Student: The starting design is a 92-residue minibinder with this sequence: SVERKFRDAVKILRELIDIFKEDNDEEFLRLGSELVKALQNKDEEKFEKTYEETRKVAEKSPDEQWKYFMIFLKPLAKPVREIFEEYRRERQ

Its target is a 4'-phosphopantetheinyl transferase from Bacillota, or possibly one domain of it: MKMQNRSVYIDALEAIRSEDIFKITLCCCFFSCKEDYEEIIQHLHPQERDYYDTLAFEKRIRSYLLGRLVAKQAIAALTGEKILTHINIQYGIFKQPIVVSDKQNIQVSITHCDDFGAAIAFPEAHPMGIDIEKINPRIADVLKRQITEAEEERIHSSVLSYELGLTLLWTAKEALSKVLKTGLMTPFEVFEISKIEPHDNYIMCYYKNFAQYRVISFTIANYMCSIAHPLKSELSFDIQCLKEKFGV

A model of the two together, with the target as the first chain:
Amino acid sequence: MKMQNRSVYIDALEAIRSEDIFKITLCCCFFSCKEDYEEIIQHLHPQERDYYDTLAFEKRIRSYLLGRLVAKQAIAALTGEKILTHINIQYGIFKQPIVVSDKQNIQVSITHCDDFGAAIAFPEAHPMGIDIEKINPRIADVLKRQITEAEEERIHSSVLSYELGLTLLWTAKEALSKVLKTGLMTPFEVFEISKIEPHDNYIMCYYKNFAQYRVISFTIANYMCSIAHPLKSELSFDIQCLKEKFGV
Amino acid sequence: SVERKFRDAVKILRELIDIFKEDNDEEFLRLGSELVKALQNKDEEKFEKTYEETRKVAEKSPDEQWKYFMIFLKPLAKPVREIFEEYRRERQ
Repeated sequence: MKMQNRSVYIDALEAIRSEDIFKITLCCCFFSCKEDYEEIIQHLHPQERDYYDTLAFEKRIRSYLLGRLVAKQAIAALTGEKILTHINIQYGIFKQPIVVSDKQNIQVSITHCDDFGAAIAFPEAHPMGIDIEKINPRIADVLKRQITEAEEERIHSSVLSYELGLTLLWTAKEALSKVLKTGLMTPFEVFEISKIEPHDNYIMCYYKNFAQYRVISFTIANYMCSIAHPLKSELSFDIQCLKEKFGV
Repeated sequence: SVERKFRDAVKILRELIDIFKEDNDEEFLRLGSELVKALQNKDEEKFEKTYEETRKVAEKSPDEQWKYFMIFLKPLAKPVREIFEEYRRERQ
């Protein structure tokens, strides 16, 4: 199911690698009010509810609920599970999300910024990572510190505005760090982008030190979204449809 | 559970080894295998000895594969030590 009601978007993707086809699901959601968050509580697995009950700060509660909604929707669509409370997402040894299941090798990558959440569900054999970030000139100095001189030159020699380029590199590095799990604790210079390849409605980037991966990036409203995936895979992704759902 | 945590650590370590391994570097393959076996056997002493040996080899190696492997292996050591501590408490 590709289009949702006005606040939730779910898209079934295929990743094609030689003779293998991997089914993947992307879920994106903008929440607009407190009631949107409160509705999610009833969909929590008992173990997720136990964790929810330990949270005290509203911002953390909202980010948890938004992340669980988009993750559960992506997993449900991928696996055919009809009951969201049956989906149990816990934290691994690096605090990464883990789908608890004895029968399925499905995992999930989760991201949010403000009230915009996204998750991608994928088979373990086809690892992926997703990140979103608001394009914001006021944090350019912070983002600049996370890129190399070579990367800064690549932005300047590209058609991208500086702020867009910085946000692109940041989200691309965050997306790969989620694929690698331990990467969240490594210097971001390790994730250096070696090539920025703009297209009509997305940007493809390649990594200097991790040639087995690449990242597809695109804007949704005033956010940059990056999805890291295996280099050899071609994604059947209707980016224009997703952009129209949220970008207008 | 402690068992699931060991399995998670083994899976992550194997992925790291696969990313950085080279078929003609027998020392890398040996140390990577010994790290995995230490986690599978829940052998804390073997893990620490093998980790320290790996760190020393990486310090002396001119090869970037060793440098990058250690950059990702080092953050794994802390959660692994916590798993071993939890394992000891459960067996007491």

How does the binder sit?

Tutor: It presents helices 1 and 4. On helix 1, Asp8 hydrogen-bonds to the target's Gln96 and Ile93 backbone, while Lys11 and Glu15 form salt bridges with the target's Glu124 and Lys181. Ile12 lies against target Ile93 and Phe94, and Ile19 and Phe20 meet target Phe210. On helix 4, Phe72 nestles among the target's Leu180, Thr182, Thr186, Val190, Phe191 and Phe210. All structures and outcomes here are computed predictions, with no experimental confirmation.

Student: The first trial changes alanine 9 to asparagine and isoleucine 19 to methionine, both on helix 1. What happens?

Tutor: The pair ranks worse, so the starting design remains the parent sequence. Ala9 only grazes the target's Ile93, while Ile19 rests on its Leu180 and Phe210. The variant has no reliable pose, and either edit could be responsible.

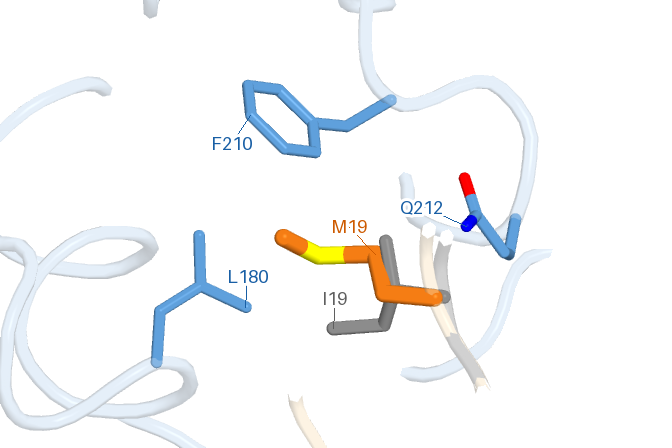
Isoleucine 19 to methionine, overlaid on the parent's pose near target Leu180, Phe210 and Gln212, with the old side chain gray, the new one orange and target residues blue. These views use one predicted model apiece and draw its polar contacts as dashes; the description keeps to bonds found in a majority of the models.

Student: What about leucine 16 to tryptophan on helix 1, with glutamate 53 to lysine on helix 3?

Tutor: This variant outperforms the parent by a wide margin in silico, and both edits carry forward. Leu16 hardly reaches the target's Thr182, whereas Trp16 presses against Thr182 and Phe94 and hydrogen-bonds to the Leu180 backbone. The large ring, with its NH donor, plausibly fills unused space. Position 53 has no lasting target contact either way, which points toward the tryptophan without isolating it.

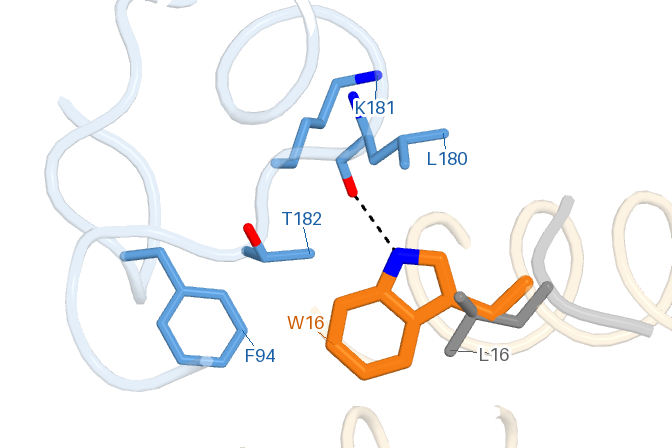
Leucine 16 to tryptophan, beside target Phe94, Leu180, Lys181 and Thr182.

Student: And aspartate 8 to leucine with phenylalanine 72 to glutamate?

Tutor: The calculation strongly disfavors them and finds no dependable pose. Leucine cannot make Asp8's side-chain hydrogen bonds, and glutamate brings charge to the largely nonpolar site around Phe72. Either could be costly, and neither is kept.

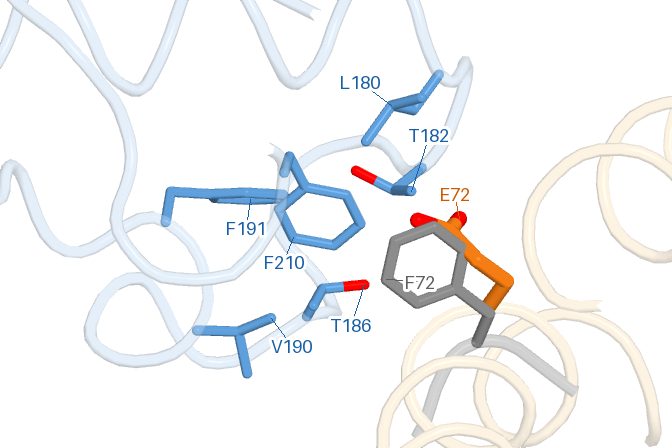
Phenylalanine 72 to glutamate, overlaid on the parent's pose near target Leu180, Val190, Phe191 and Phe210.

Student: How does glutamate 27 to leucine fare, on helix 2?

Tutor: It ranks about the same, so the parent stays. Neither side chain keeps in contact with the target, which probably explains the indifference.

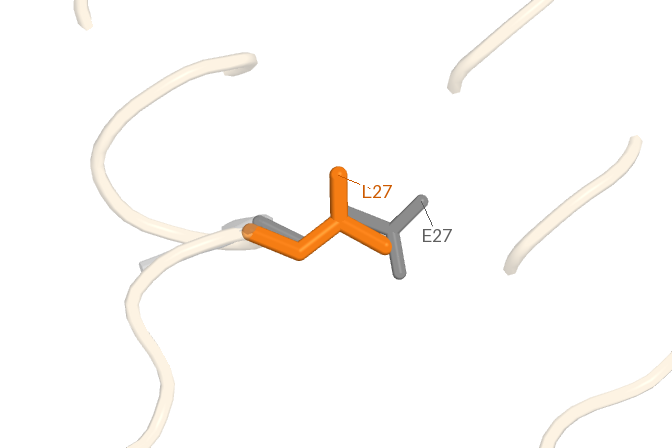
Glutamate 27 to leucine, with no target residue close enough to draw.

Student: Suppose helix 4 takes phenylalanine 72 to tyrosine and proline 79 to phenylalanine.

Tutor: Predicted binding is much weaker, with no trustworthy pose, and both are dropped. Tyrosine adds a hydroxyl that Phe72's site may not accommodate. Phenylalanine might also crowd the target's Phe94, which Pro79 touches. This trial cannot separate those possibilities.

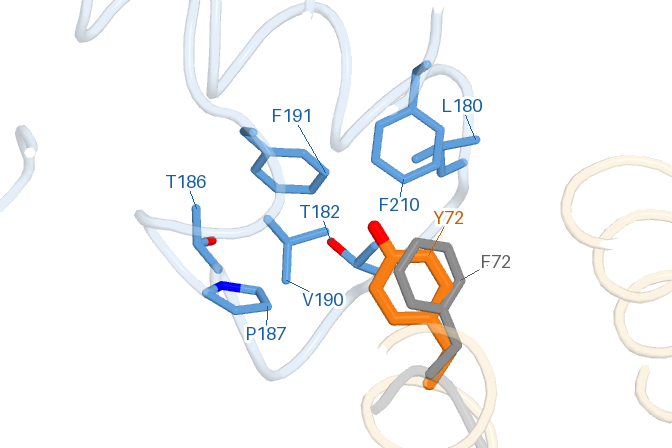
Phenylalanine 72 to tyrosine, among target Leu180, Thr186, Val190, Phe191 and Phe210.

Student: What comes of aspartate 8 to asparagine with isoleucine 12 to alanine?

Tutor: They rank far worse and are discarded, with the binder's placement uncertain. Asparagine removes the charge at position 8. Alanine removes most of a side chain that lies against the target's Ile93, Phe94 and Lys181, possibly leaving a gap.

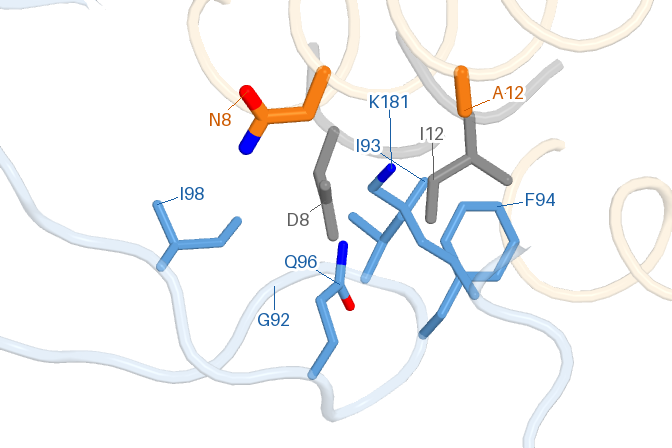
Isoleucine 12 to alanine and aspartate 8 to asparagine, near target Ile93, Phe94, Gln96 and Lys181.

Student: And isoleucine 71 to tyrosine, on helix 4?

Tutor: The calculation has no real preference, so Ile71 stays. Tyrosine keeps the contact with target Val190 and adds Pro187. However, binder Lys5, Ile12 and Tyr68 each lose an interaction, perhaps cancelling the gain.

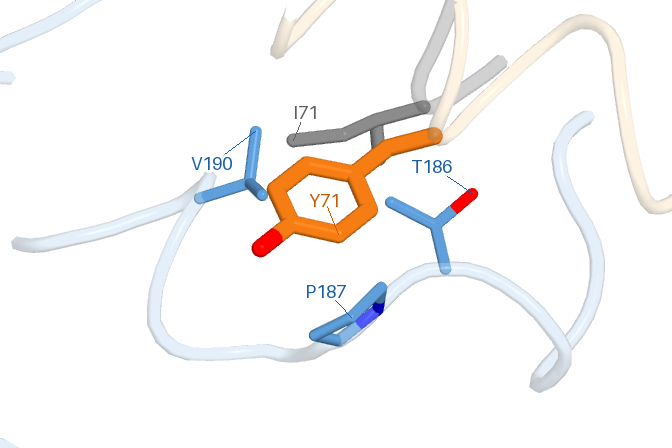
Isoleucine 71 to tyrosine, beside target Thr186, Pro187 and Val190.

Student: What does aspartate 8 to asparagine do alone?

Tutor: It underperforms in silico and is not kept. Asn8 still touches the target's Ile93 and bonds to its backbone, but the hydrogen bond to Gln96 disappears. Aspartate's two acceptor oxygens seem better suited to these partners. The drop is smaller than when Ala12 accompanies it, suggesting that Ile12 matters too.

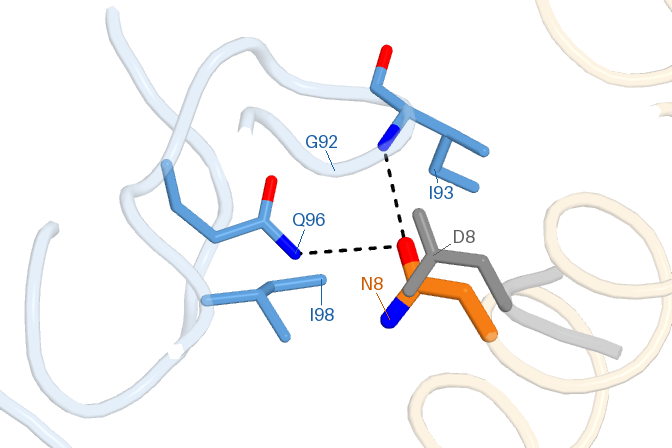
Aspartate 8 to asparagine, near target Gly92, Ile93, Gln96 and Ile98.

Student: How about proline 75 to alanine, on helix 4?

Tutor: Predicted binding is essentially unchanged, and the parent stands. Both residues touch the target's Met185, although binder Ile71 loses its contact with Val190. Alanine generally suits helices better than proline, but no benefit shows here.

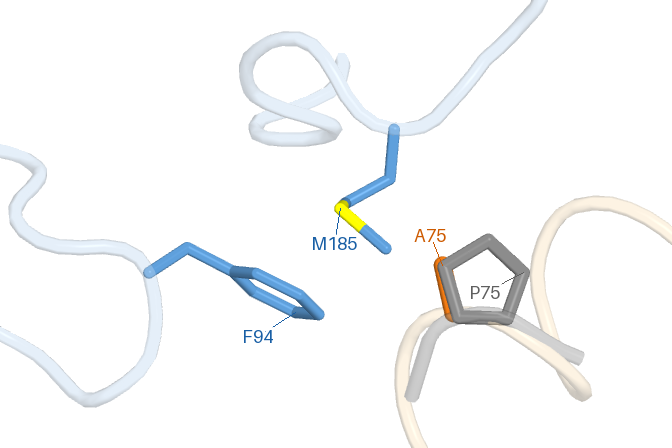
Proline 75 to alanine, beside target Phe94 and Met185.

Student: On the same helix, what about tyrosine 68 to leucine?

Tutor: That is predicted to bind more tightly and joins the parent sequence. Tyr68 touches the target's Val190 and Asn209 and hydrogen-bonds to the latter, while Leu68 simply rests against Asn209. The contacts don't explain the gain, though leucine's preference for helices might contribute.

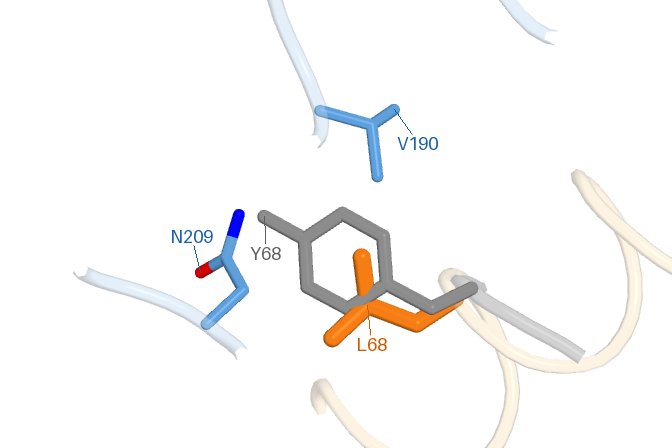
Tyrosine 68 to leucine, near target Val190 and Asn209.

Student: And isoleucine 19 to valine?

Tutor: The calculation favors it, so it carries forward. Valine retains the contact with target Phe210, and the binder's backbone at this position now hydrogen-bonds to Gln212. Since the side chain doesn't make that bond, a small adjustment in how the helix sits may be responsible.

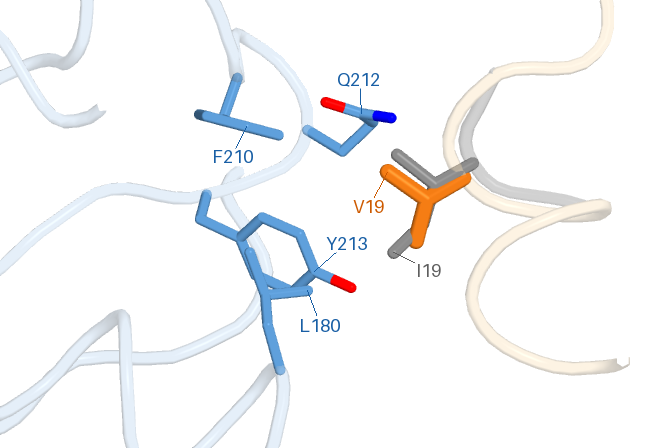
Isoleucine 19 to valine, near target Leu180, Phe210, Gln212 and Tyr213.

Student: Next door, what does phenylalanine 20 to isoleucine do?

Tutor: It ranks worse, and Phe20 stays. The phenyl ring lies against the target's Phe210, whereas isoleucine makes no lasting target contact. Binder Leu68 picks up Phe210, but apparently cannot replace the aromatic pairing.

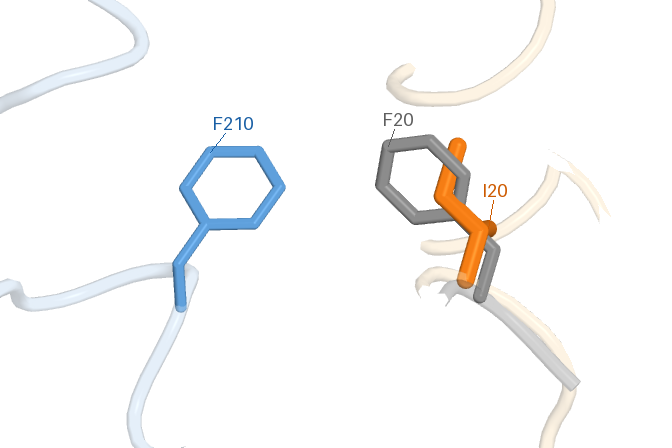
Phenylalanine 20 to isoleucine, beside target Phe210.

Student: What follows from proline 75 to valine with proline 79 to lysine?

Tutor: Together they outperform the parent in silico, and both are adopted. Val75 touches the target's Phe94 as well as Met185, and Lys79 keeps proline's contact with Phe94. Binder Ile71 gains target Thr186, and Phe72 regains Val190. Replacing both prolines may let helix 4 settle better, but neither edit can claim the credit alone.

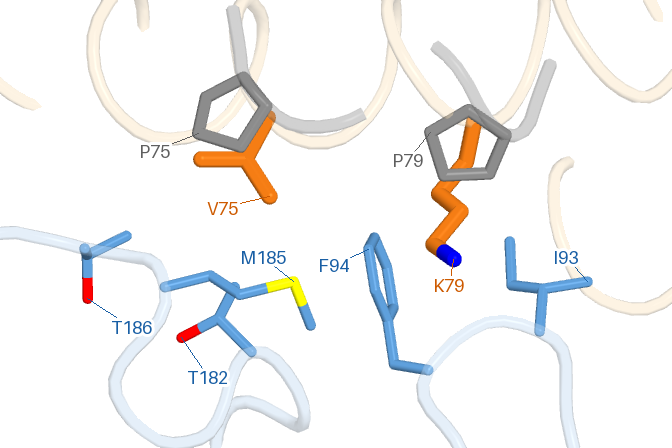
Proline 75 to valine and proline 79 to lysine, near target Ile93, Phe94, Met185 and Thr186.

Student: And arginine 4 to tyrosine, on helix 1, with phenylalanine 72 to aspartate?

Tutor: This pair is expected to bind far more weakly, so the parent stands. Arg4 has no stable target contact, and Tyr4 only brushes the target's Tyr91. Asp72 touches target Thr182 and hydrogen-bonds to Thr186, but gives up Leu180, Val190, Phe191 and Phe210. Losing that hydrophobic packing is the likelier cause, though the edits come together.

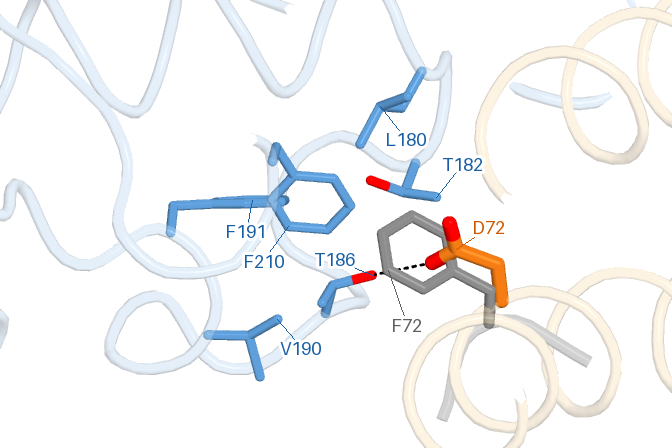
Phenylalanine 72 to aspartate, among target Leu180, Thr182, Thr186, Val190, Phe191 and Phe210.

Student: How does valine 19 to tyrosine compare?

Tutor: It ranks about level, and Val19 stays. Tyrosine lies against the target's Phe210, Gln212 and Tyr213, but loses the Leu180 contact that valine has in this parent, along with the backbone hydrogen bond. The exchange seems even, so small size is no requirement here.

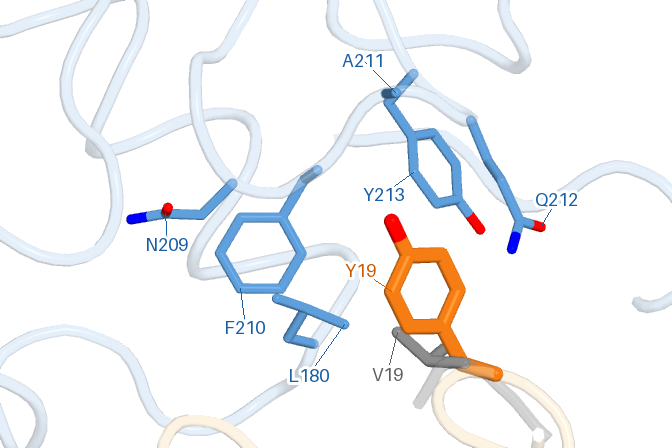
Valine 19 to tyrosine, near target Leu180, Phe210, Gln212 and Tyr213.

Student: What about arginine 14 to lysine on helix 1, with lysine 37 to glutamate on helix 2?

Tutor: There is little difference in silico, and neither is adopted. These positions have no persistent target contact before or after, presumably why even a charge reversal passes unnoticed.

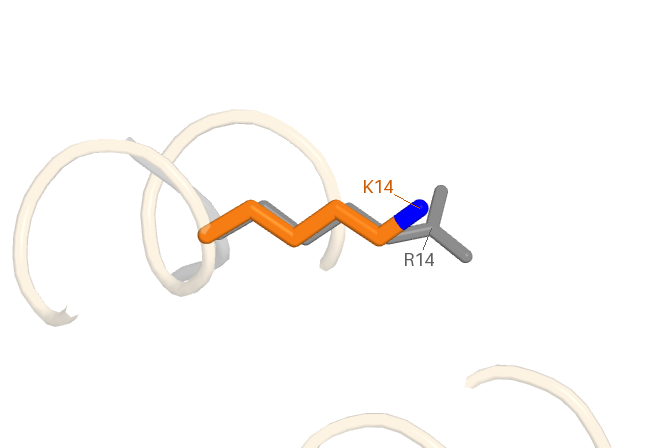
Arginine 14 to lysine, with no target residue near enough to show.

Student: And arginine 4 to lysine with valine 75 to serine?

Tutor: The ranking barely moves, so the parent is retained. Position 4 still doesn't engage the target. Ser75 keeps target Met185 but loses Phe94, and binder Ile12, Ile71 and Phe72 each shed a contact. Valine's extra packing therefore looks dispensable.

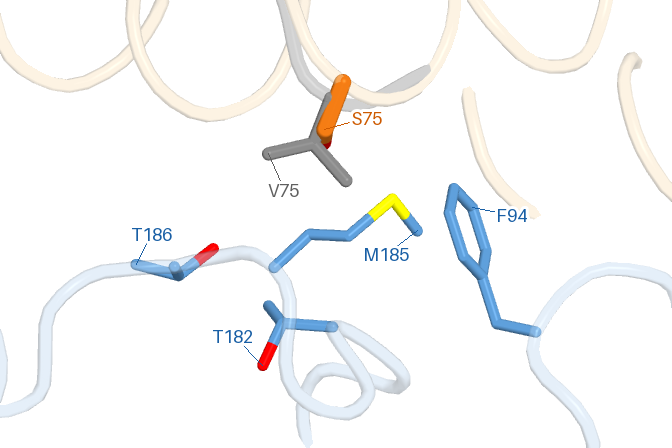
Valine 75 to serine, near target Phe94, Thr182, Met185 and Thr186.

Student: Which design is best overall?

Tutor: The current parent, which carries Trp16, Val19, Lys53, Leu68, Val75 and Lys79. It ranks far better than the start, and its interface is predicted with confidence. Its sequence is: SVERKFRDAVKILREWIDVFKEDNDEEFLRLGSELVKALQNKDEEKFEKTYEKTRKVAEKSPDEQWKLFMIFLKVLAKKVREIFEEYRRERQ

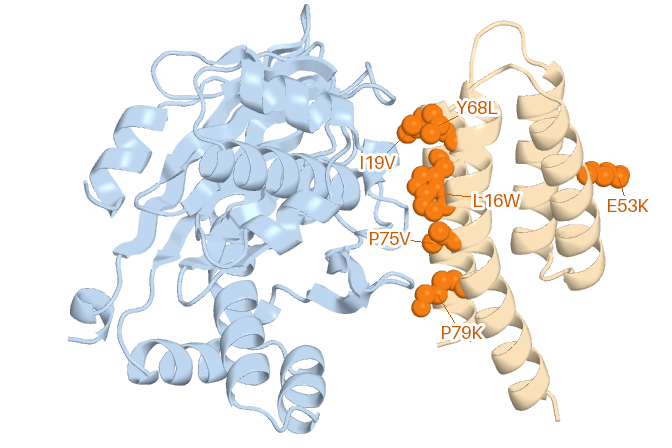
The final complex, with the target pale blue, the binder pale orange and side chains that differ from the start as orange spheres.

Student: What does this target want from a binder?

Tutor: The predictions favor a hydrophobic center with well-matched polar partners. On binder helix 1, that means aspartate at 8 for the target's Gln96 and Ile93 backbone, a substantial nonpolar residue at 12, probably tryptophan at 16 for target Phe94, Thr182 and Leu180, and phenylalanine at 20 against target Phe210. Valine or tyrosine serves at 19. The salt bridges from Lys11 and Glu15 persist, though no trial tests them.

On helix 4, the predictions favor phenylalanine at 72, leucine over tyrosine at 68, and replacing the prolines at 75 and 79 together, with valine or serine at 75 and lysine at 79. Edits away from the interface, on their own, change little. The changes to avoid are removing Asp8's carboxylate, trimming Ile12, losing Phe20's ring and putting charge or a hydroxyl at 72, although the evidence at 12 and 72 comes only from paired edits.